# Antibody variants against a DUF1902 domain-containing protein

Our target was a DUF1902 domain-containing protein from Candidatus Competibacteraceae.

Target sequence: MTTLEIRAIWDDEAQVWYSVSDEVPGLCVEARTLDELIDIATALTPELLEANRMTPVDPVQLHITAERTTLAKAA

Starting antibody Fv, numbered sequentially along each chain: VH: QVQLQESGPGLVKPSQTLSLTCSFSGFSSDDYGNALGWIRQPSGKGLEWLAHILQLRKKFYNPSLKSRLTISKDTSKNQVSLKITSVTAADTAVYFCARIDLFFQIIDDWGQGTLVTVSS VL: DIQMTQSTSSLSASVGDRVTITCRASQDIKNFLSWYQQKPGKAVKLLIYYADSLESGVPSRFSGSGSGTDYTLTISSLQQEDFATYFCLQFLGQSITFGQGTKLEIK

Structure prediction before any mutation:
């Protein structure tokens, strides 16, 4: 089993989650929700690995960490 | 058939804002992996990536120029635009619109380029 | 940020010559290196992607090699139409960086 690291980052300007990964090159996914991002990344990763001539041990596990910064206003 | 056509002012005075538009066809900017970007080349010099914009409008900018750049996309008109504020003679260049393939991490298609001169 | 260096700014060569152009990255770019051809008045053309993959419609006299930080474009037998400027491009992360370009001139 191969575990690949993916970071999901919230872009407040674009109002989307986007992916960053050194281990899945070409995985530049955007989505409006984190769940959508995970679904798209899961579907595309095998195709991207094949296109980039990578042959990881099957099954491939995605470890996804999410980052979002928000403001909390004092009442 | 992919086509990219830049449109620009030709001549801009120092300290003004440079505005560029690219009309594109033959692909959907809403398809995964199709980003639109801007690259420039001063006369006799190398190429410099300026910015690109993804399908849902996540934007990436050249860090050395980021404070002066704004990229935007109008999907209904199939256009991508770039603004550069506070221009100087160093911004004189040929400006290229490009289709960037994020899947293969290449620049698939380039426009012919448009010359912008910054001069008094 | 990743720097790309093409140390040779121009080369003179004759038709039939074997030509090599080298590009160096400031860090490992994992073969995410592509080569482009630029001629005056023509659209920039992709030649090689992923370090060694030949783009469709590009003549087989063009080839790419290298890995890690060092990459090479080779033209095995130079033709008249190959006199142009060649540059490399890296696109591993969020930024795109170009080599300075190498102008290939007729001797």
């Amino acid at each position: 089993m191969t575990t690949l690291e993916i970071r999901a980052i919230w872009d407040d300007e674009a109002q989307v989650w986007y992916s960053v990964s050194d281990e899945v090159p070409g995985l530049c996914v955007e989505a409006r929700t984190l769940d959508e991002l995970i679904d798209i990344a899961t579907a595309l990763t095998p195709e991207l690995l094949e296109a980039n001539r990578m042959t990881p041990v099957d099954p491939v596990q995605l470890h996804i960490t999410a980052e979002r910064t928000t403001l909390a206003k004092a009442a | 058939q992919v086509q990219l056509q830049e449109s620009g002012p030709g001549l801009v005075k120092p300290s003004q804002t440079l505005s560029l538009t690219c009309s594109f066809s033959g692909f959907s900017s809403d398809d995964y992996g199709n980003a639109l970007g801007w690259i420039r080349q001063p006369s006799g010099k190398g190429l410099e990536w300026l910015a690109h914009i993804l399908q849902l409008r996540k934007k990436f900018y050249n860090p050395s120029l980021k404070s002066r750049l704004t990229i935007s996309k109008d999907t209904s008109k199939n256009q991508v635009s770039l603004k550069i504020t506070s221009v100087t003679a160093a911004d004189t260049a040929v400006y290229f619109c490009a289709r960037i393939d994020l899947f293969f991490q290449i620049i698939d298609d380039w426009g012919q380029g448009t010359l912008v001169t910054v001069s008094s | 940020d990743i720097q790309m260096t093409q140390s040779t700014s121009s080369l003179s060569a004759s038709v039939g010559d074997r030509v090599t152009i080298t590009c160096r990255a400031s860090q490992d770019i994992k073969n995410f290196l592509s080569w482009y051809q630029q001629k005056p008045g023509k659209a920039v053309k992709l030649l090689i992607y992923y370090a060694d993959s030949l783009e469709s419609g590009v003549p087989s006299r063009f080839s790419g090699s290298g890995s890690g930080t060092d990459y090479t474009l080779t033209i095995s037998s130079l033709q008249q139409e190959d006199f142009a400027t060649y540059f490399c491009l890296q696109f591993l992360g969020q930024s795109i960086t170009f080599g300075q370009g190498t102008k290939l001139e007729i001797k």

Every structure and binding outcome here was predicted from a modelled interface, not measured.

## Heavy-chain Leu56Arg

Leu56Arg appeared inconsequential for predicted binding, so the starting design remained our reference. This CDR-H2 residue kept its backbone hydrogen bond to target Glu30 but let go of Val16 and Ala31. Arginine gained a salt bridge to target Glu36 while approaching the like-charged Arg32, and these effects may have cancelled.

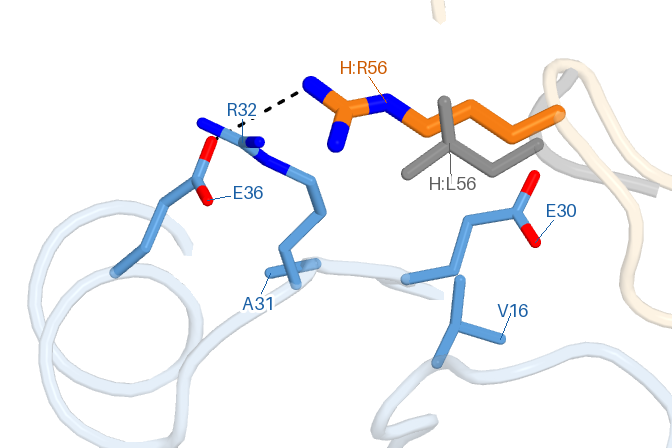
Heavy-chain Leu56Arg near target Val16, Glu30, Arg32 and Glu36, with the old side chain gray, the new one orange and target residues blue. Each close-up shows one of several predicted models, with close polar atoms joined by dashes; a bond that most other predictions lack is treated as absent in the text.

## Heavy-chain Arg57Lys; light-chain Lys30Glu, Phe32Val, Ser53Asp

Introduced into the reference, these mutations produced a predicted loss in binding. In CDR-L1, Glu30 lost lysine's hydrogen bond to the target's Asp22 backbone, and Val32 seemed too small to cover target Pro25 and Asn52. Light-chain Asp53 formed a salt bridge with target Arg53, apparently insufficient compensation.

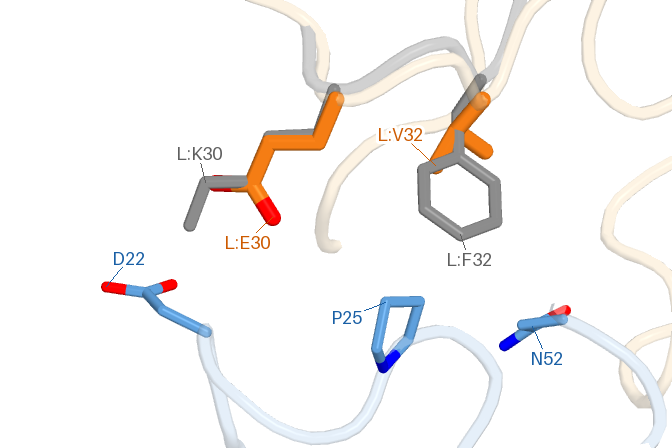
Light-chain Phe32Val and Lys30Glu beside target Asp22, Pro25 and Asn52.

## Heavy-chain Leu54Asn, Lys59Val; light-chain Phe32Tyr, Asp52Phe

This variant's affinity was estimated to be far lower than the reference's. No reliable complex emerged, so we knew only what had been removed, including two salt bridges: heavy-chain Lys59 to target Glu13, and light-chain Asp52 to target Arg53.

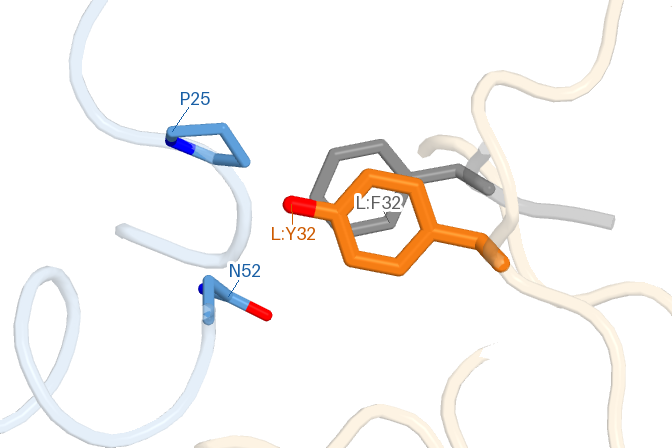
Light-chain Phe32Tyr with target Pro25 and Asn52.

## Heavy-chain Tyr32Phe, Leu54Asp, Arg57Ser; light-chain Tyr50Phe

Computed against the reference, this set was strongly negative for binding, and its placement was uncertain. Heavy-chain Leu54 had rested against target Glu30, where an aspartate might be repelled, but any of the four mutations could have contributed.

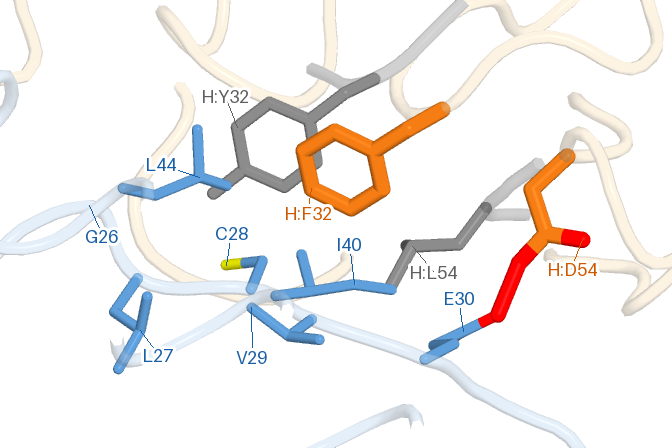
Heavy-chain Tyr32Phe and Leu54Asp near target Val29, Glu30, Ile40 and Leu44.

## Light-chain Phe32Tyr

Alone, Phe32Tyr brought no predicted gain or loss, and we kept the reference. The ring still met target Pro25 and Asn52, adding hydrogen bonds to Asn52 and the backbone of Pro25 and Gly26. Such bonds may only repay the cost of displacing water.

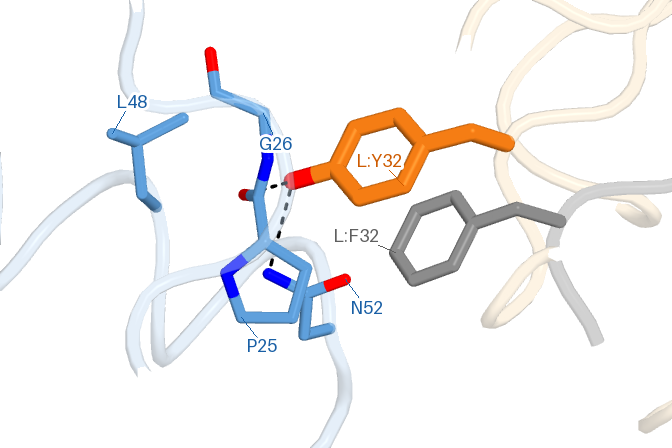
Light-chain Phe32Tyr among target Pro25, Gly26, Leu48 and Asn52.

## Heavy-chain Gly33Leu

Modelled with the target, Gly33Leu was seemingly a stronger binder and became the reference. This CDR-H1 glycine had made no lasting contact, whereas leucine just reached target Val29 and Leu44. It may have begun filling a hydrophobic gap, though such light contact hardly explained the gain.

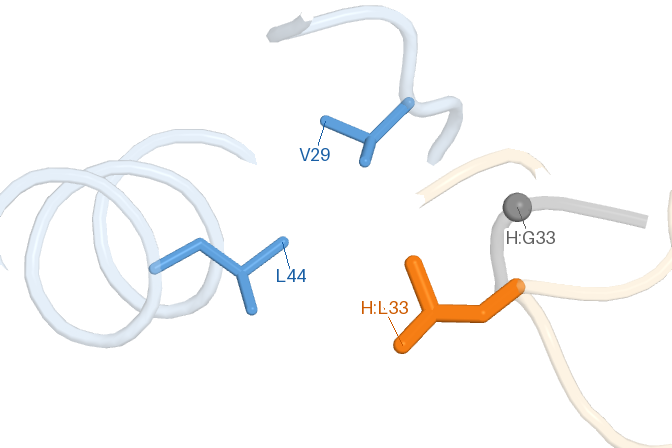
Heavy-chain Gly33Leu facing target Val29 and Leu44.

## Heavy-chain Leu56Arg, Leu102Phe, Gln105Leu; light-chain Gln94Asn

Together these appeared beneficial to predicted binding, and all four were carried forward. In CDR-H3, Phe102 lay against target Gly26 and Cys28, which leucine had only grazed. Leu105 traded a hydrogen bond to the target's Gly26 backbone for nonpolar contact with Pro25 and Gly26. Heavy-chain Leu33 also settled against target Leu44 and Leu48, while Arg56 kept only its backbone bond. Better hydrophobic fit was plausible, but no single mutation could be credited.

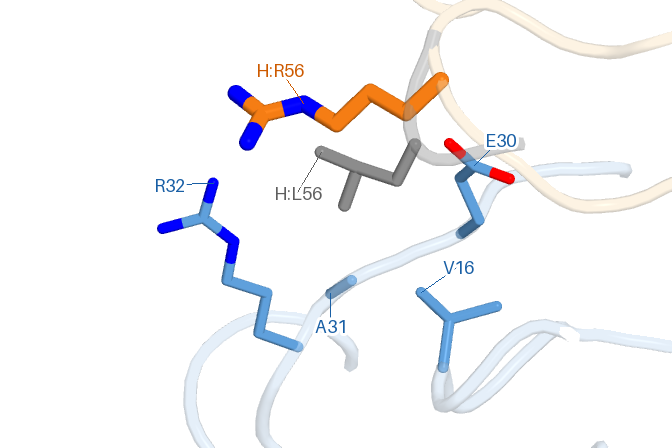
Heavy-chain Leu56Arg alongside target Val16, Glu30, Ala31 and Arg32.

## Heavy-chain Leu33Ile, Gln55Tyr, Phe60Gln; light-chain Asp52Trp

Added to the new reference, this set produced a large predicted loss in binding. Heavy-chain Ile33 lost target Leu44 and Leu48, Gln60 lost Tyr18 and Cys28, and light-chain Trp52 could not keep the salt bridge to target Arg53. Heavy-chain Tyr55 added hydrogen bonds to target Glu30, apparently too little in return.

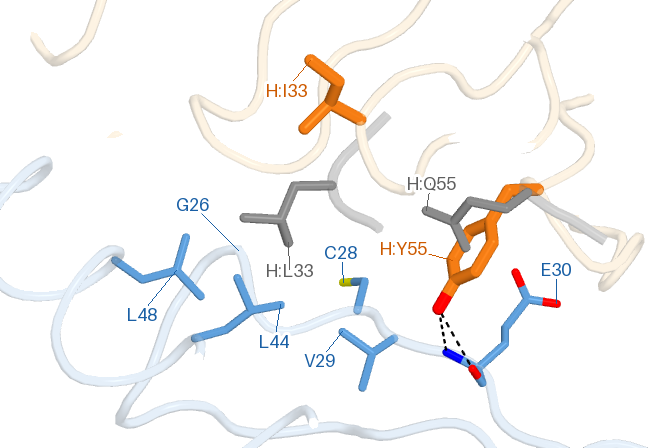
Heavy-chain Gln55Tyr and Leu33Ile with target Val29, Glu30, Leu44 and Leu48.

## Heavy-chain Leu54Ala

The Leu54Ala variant's affinity was estimated to be far below the reference's. Here we could blame one mutation. Leucine had spanned target Cys28, Val29 and Glu30, while alanine scarcely reached Glu30, and heavy-chain Leu33 and Arg57 lost contacts too. Salt bridges gained elsewhere did not rescue it, suggesting that this leucine anchored the region.

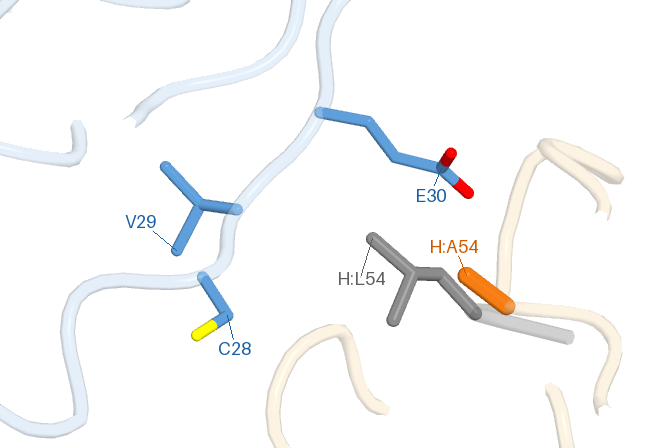
Heavy-chain Leu54Ala against target Cys28, Val29 and Glu30.

## Heavy-chain Tyr32His, Gln55Ser, Ile106Leu; light-chain Phe32Tyr

The computed outcome was flat for binding, leaving the reference in place. Heavy-chain His32 held target Ile40 but lost Leu44, while light-chain Tyr32 added a hydrogen bond to target Asn52. Heavy-chain positions 55 and 106 contributed little contact before or after.

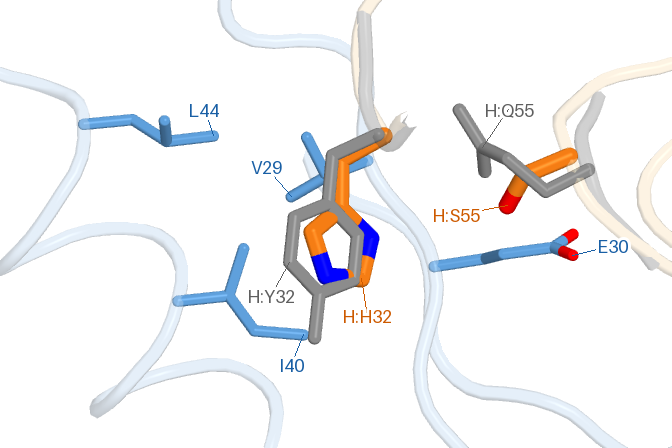
Heavy-chain Tyr32His and Gln55Ser near target Val29, Glu30, Ile40 and Leu44.

## Heavy-chain Tyr32His, Phe103Leu; light-chain Lys30Arg, Phe32Tyr

This variant was a keeper, predicted to bind better, and became the reference. Heavy-chain His32 now touched both target Ile40 and Leu44. Leu103 preserved phenylalanine's contacts with target Glu47, Leu48 and Ala51, and neighbouring Phe104 gained Ala51. Light-chain Arg30 kept the bond to the target's Asp22 backbone, and Tyr32 again bonded to Asn52. Both position-32 mutations had been in the preceding flat variant, which hinted at Leu103 or Arg30 without isolating either.

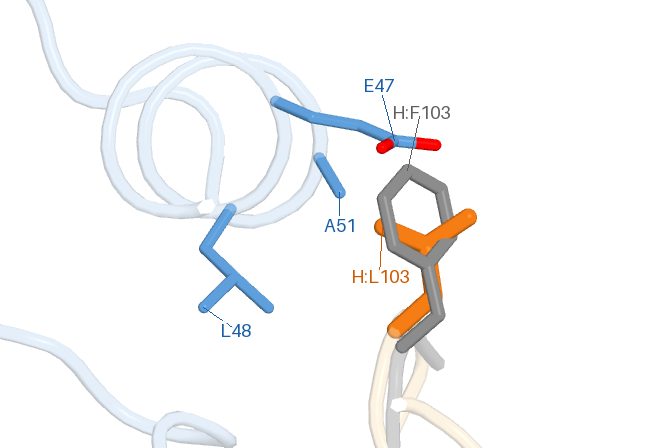
Heavy-chain Phe103Leu beside target Glu47, Leu48 and Ala51.

## Heavy-chain Leu33Tyr, Gln55Trp; light-chain Arg30Ile, Tyr32Glu

In the model, this variant was seemingly a much weaker binder. Heavy-chain Tyr33 retained leucine's contacts and added a hydrogen bond to target Glu47. CDR-L1, however, lost its bonds to target Asp22 and Asn52, along with the ring covering Pro25, and that may have been the greater cost.

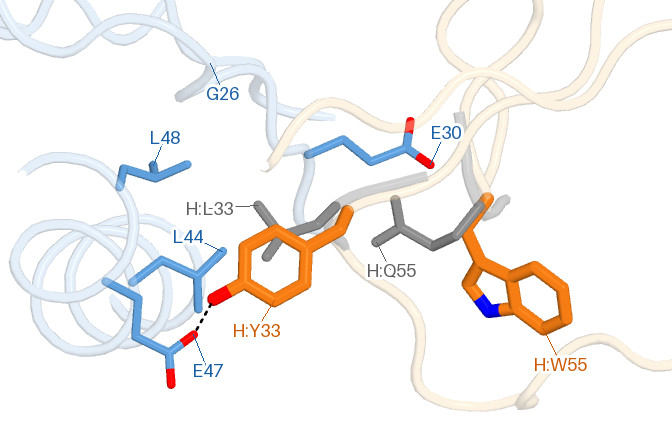
Heavy-chain Leu33Tyr and Gln55Trp with target Glu30, Leu44, Glu47 and Leu48.

## Heavy-chain His32Arg, Lys58Met, Phe60Leu; light-chain Tyr50Asp

These mutations appeared detrimental to predicted binding. Heavy-chain Arg32 kept histidine's contacts, but Met58 gave up the salt bridge to target Asp11, and Leu60 fell away from Tyr18 and Cys28. Light-chain Asp50 lost tyrosine's hold on target Asn52 and Arg53. Several supports thus went at once.

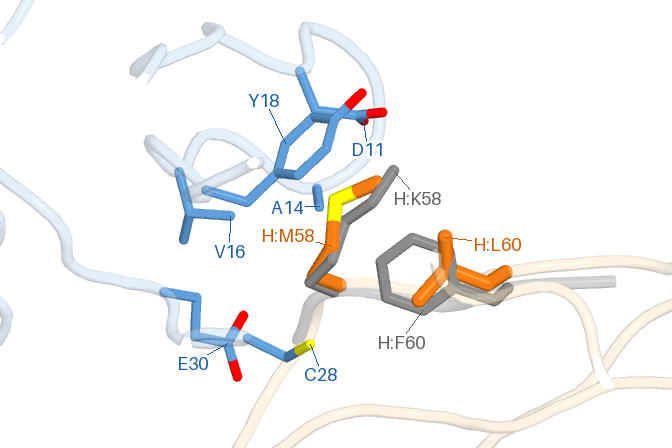
Heavy-chain Lys58Met and Phe60Leu near target Asp11, Val16, Tyr18 and Cys28.

## Heavy-chain Leu33Gln, Leu54Val, Lys58Asp, Phe104Leu

Introduced into the reference, these produced a steep predicted loss in binding, with no dependable binding arrangement. We could only reason from chemistry: glutamine made a hydrophobic contact polar, valine shortened the apparent anchor, and aspartate put negative charge where lysine had paired with target Asp11.

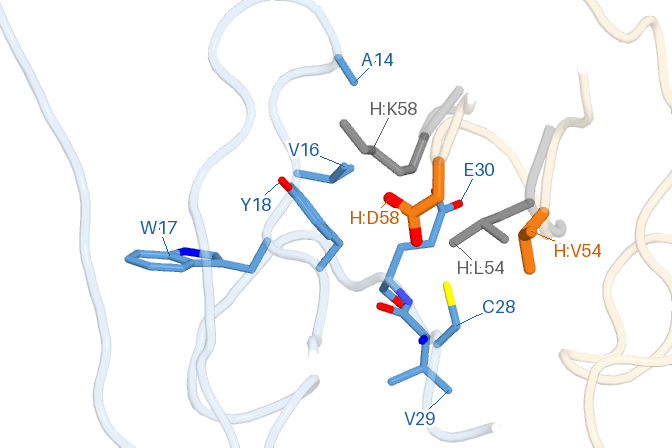
Heavy-chain Lys58Asp and Leu54Val, laid onto the reference's pose, near target Tyr18, Cys28, Val29 and Glu30.

## Heavy-chain Gln55Ser, Arg56Leu, Arg57Gly, Leu103Lys

Affinity was estimated to be close to that of the reference, which we retained. Heavy-chain Gly57 lost target Ala14 and Val16, but Leu56 regained Val16, Ala31 and Arg32, and all three CDR-H2 residues made backbone bonds with target Glu30. Lys103 kept leucine's contacts and added a salt bridge to target Glu47, its long side chain apparently serving both purposes.

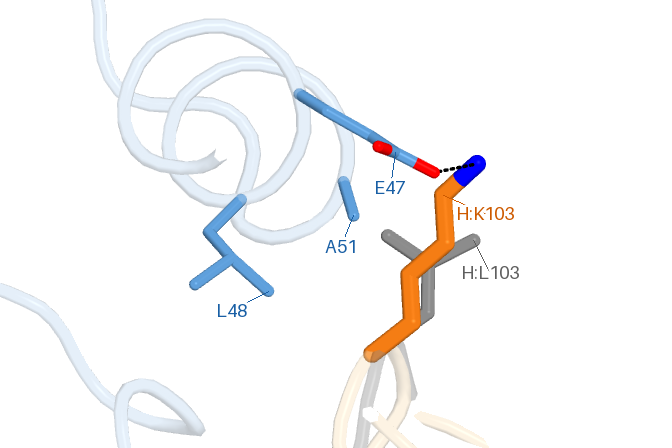
Heavy-chain Leu103Lys facing target Glu47, Leu48 and Ala51.

## Heavy-chain Leu54Phe, Arg57His, Lys58Met, Phe102Ser

Computed against the reference, this combination was sharply negative for binding. Heavy-chain Phe54 held only Cys28 of leucine's three target partners, Met58 lost Asp11, and Ser102 lost Cys28. Leu33 also left the target helix. New hydrogen bonds from His57 and Ser102 apparently could not offset the poorer fit.

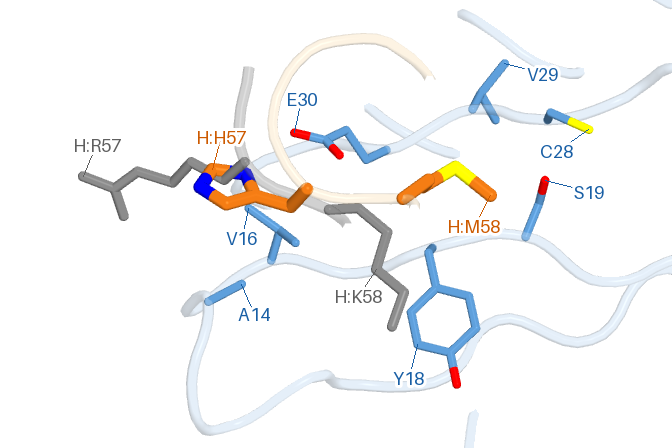
Heavy-chain Lys58Met and Arg57His among target Ala14, Val16, Tyr18 and Glu30.

## Heavy-chain Lys58Arg, Phe102Trp, Leu105Phe; light-chain Ser53Asn

This was one to drop, predicted to bind far worse. Every side chain grew, including the two heavy-chain residues against target Gly26. Crowding was conceivable, but without a trustworthy complex the cause remained open.

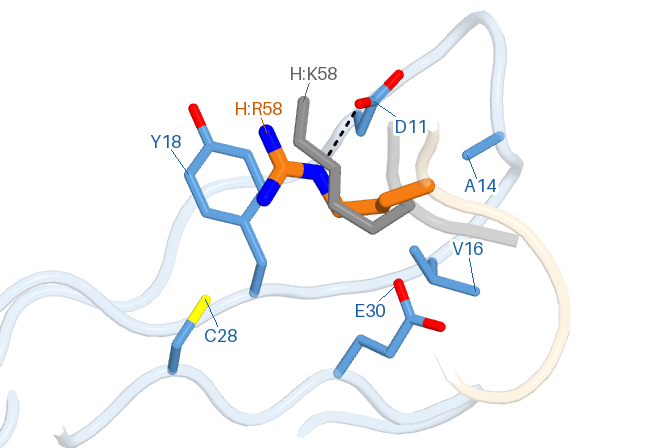
Heavy-chain Lys58Arg near target Asp11, Val16, Tyr18 and Glu30.

## The resulting design and the target's preferences

The best design carried heavy-chain Tyr32His, Gly33Leu, Leu56Arg, Leu102Phe, Phe103Leu and Gln105Leu, with light-chain Lys30Arg, Phe32Tyr and Gln94Asn. It was predicted to bind far better than the start, through a confidently modelled interface.

Final sequence: VH: QVQLQESGPGLVKPSQTLSLTCSFSGFSSDDHLNALGWIRQPSGKGLEWLAHILQRRKKFYNPSLKSRLTISKDTSKNQVSLKITSVTAADTAVYFCARIDFLFLIIDDWGQGTLVTVSS VL: DIQMTQSTSSLSASVGDRVTITCRASQDIRNYLSWYQQKPGKAVKLLIYYADSLESGVPSRFSGSGSGTDYTLTISSLQQEDFATYFCLQFLGNSITFGQGTKLEIK

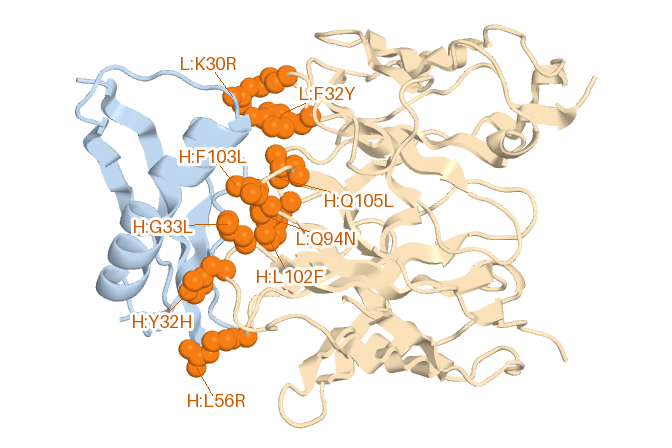
The whole final complex, with the target pale blue, the binder pale orange and side chains differing from the start as orange spheres.

So what did this target want? The predictions most clearly favored two heavy-chain leucines, each tested alone: Leu54 across target Cys28 to Glu30, and Leu33 against the helix at Leu44 and Leu48.

The remaining evidence came mostly from grouped mutations. On the heavy chain, it favored Phe102 and Leu105 over the target's Pro25 to Cys28 loop, Phe60 against Tyr18, and Lys58 pairing with Asp11. Positions 55 to 57 were more permissive, with CDR-H2 bonding to target Glu30 largely through backbone. Position 103 accepted leucine, phenylalanine or lysine against the target helix.

On the light chain, the predictions favored a basic residue at 30 for the target's Asp22 backbone, an aromatic ring at 32 over Pro25 and Asn52, and Tyr50 and Asp52 around target Arg53. They argued against replacing heavy-chain Leu54 or Lys58, removing these aromatic contacts, or counting on extra hydrogen bonds and salt bridges to make up for lost hydrophobic fit.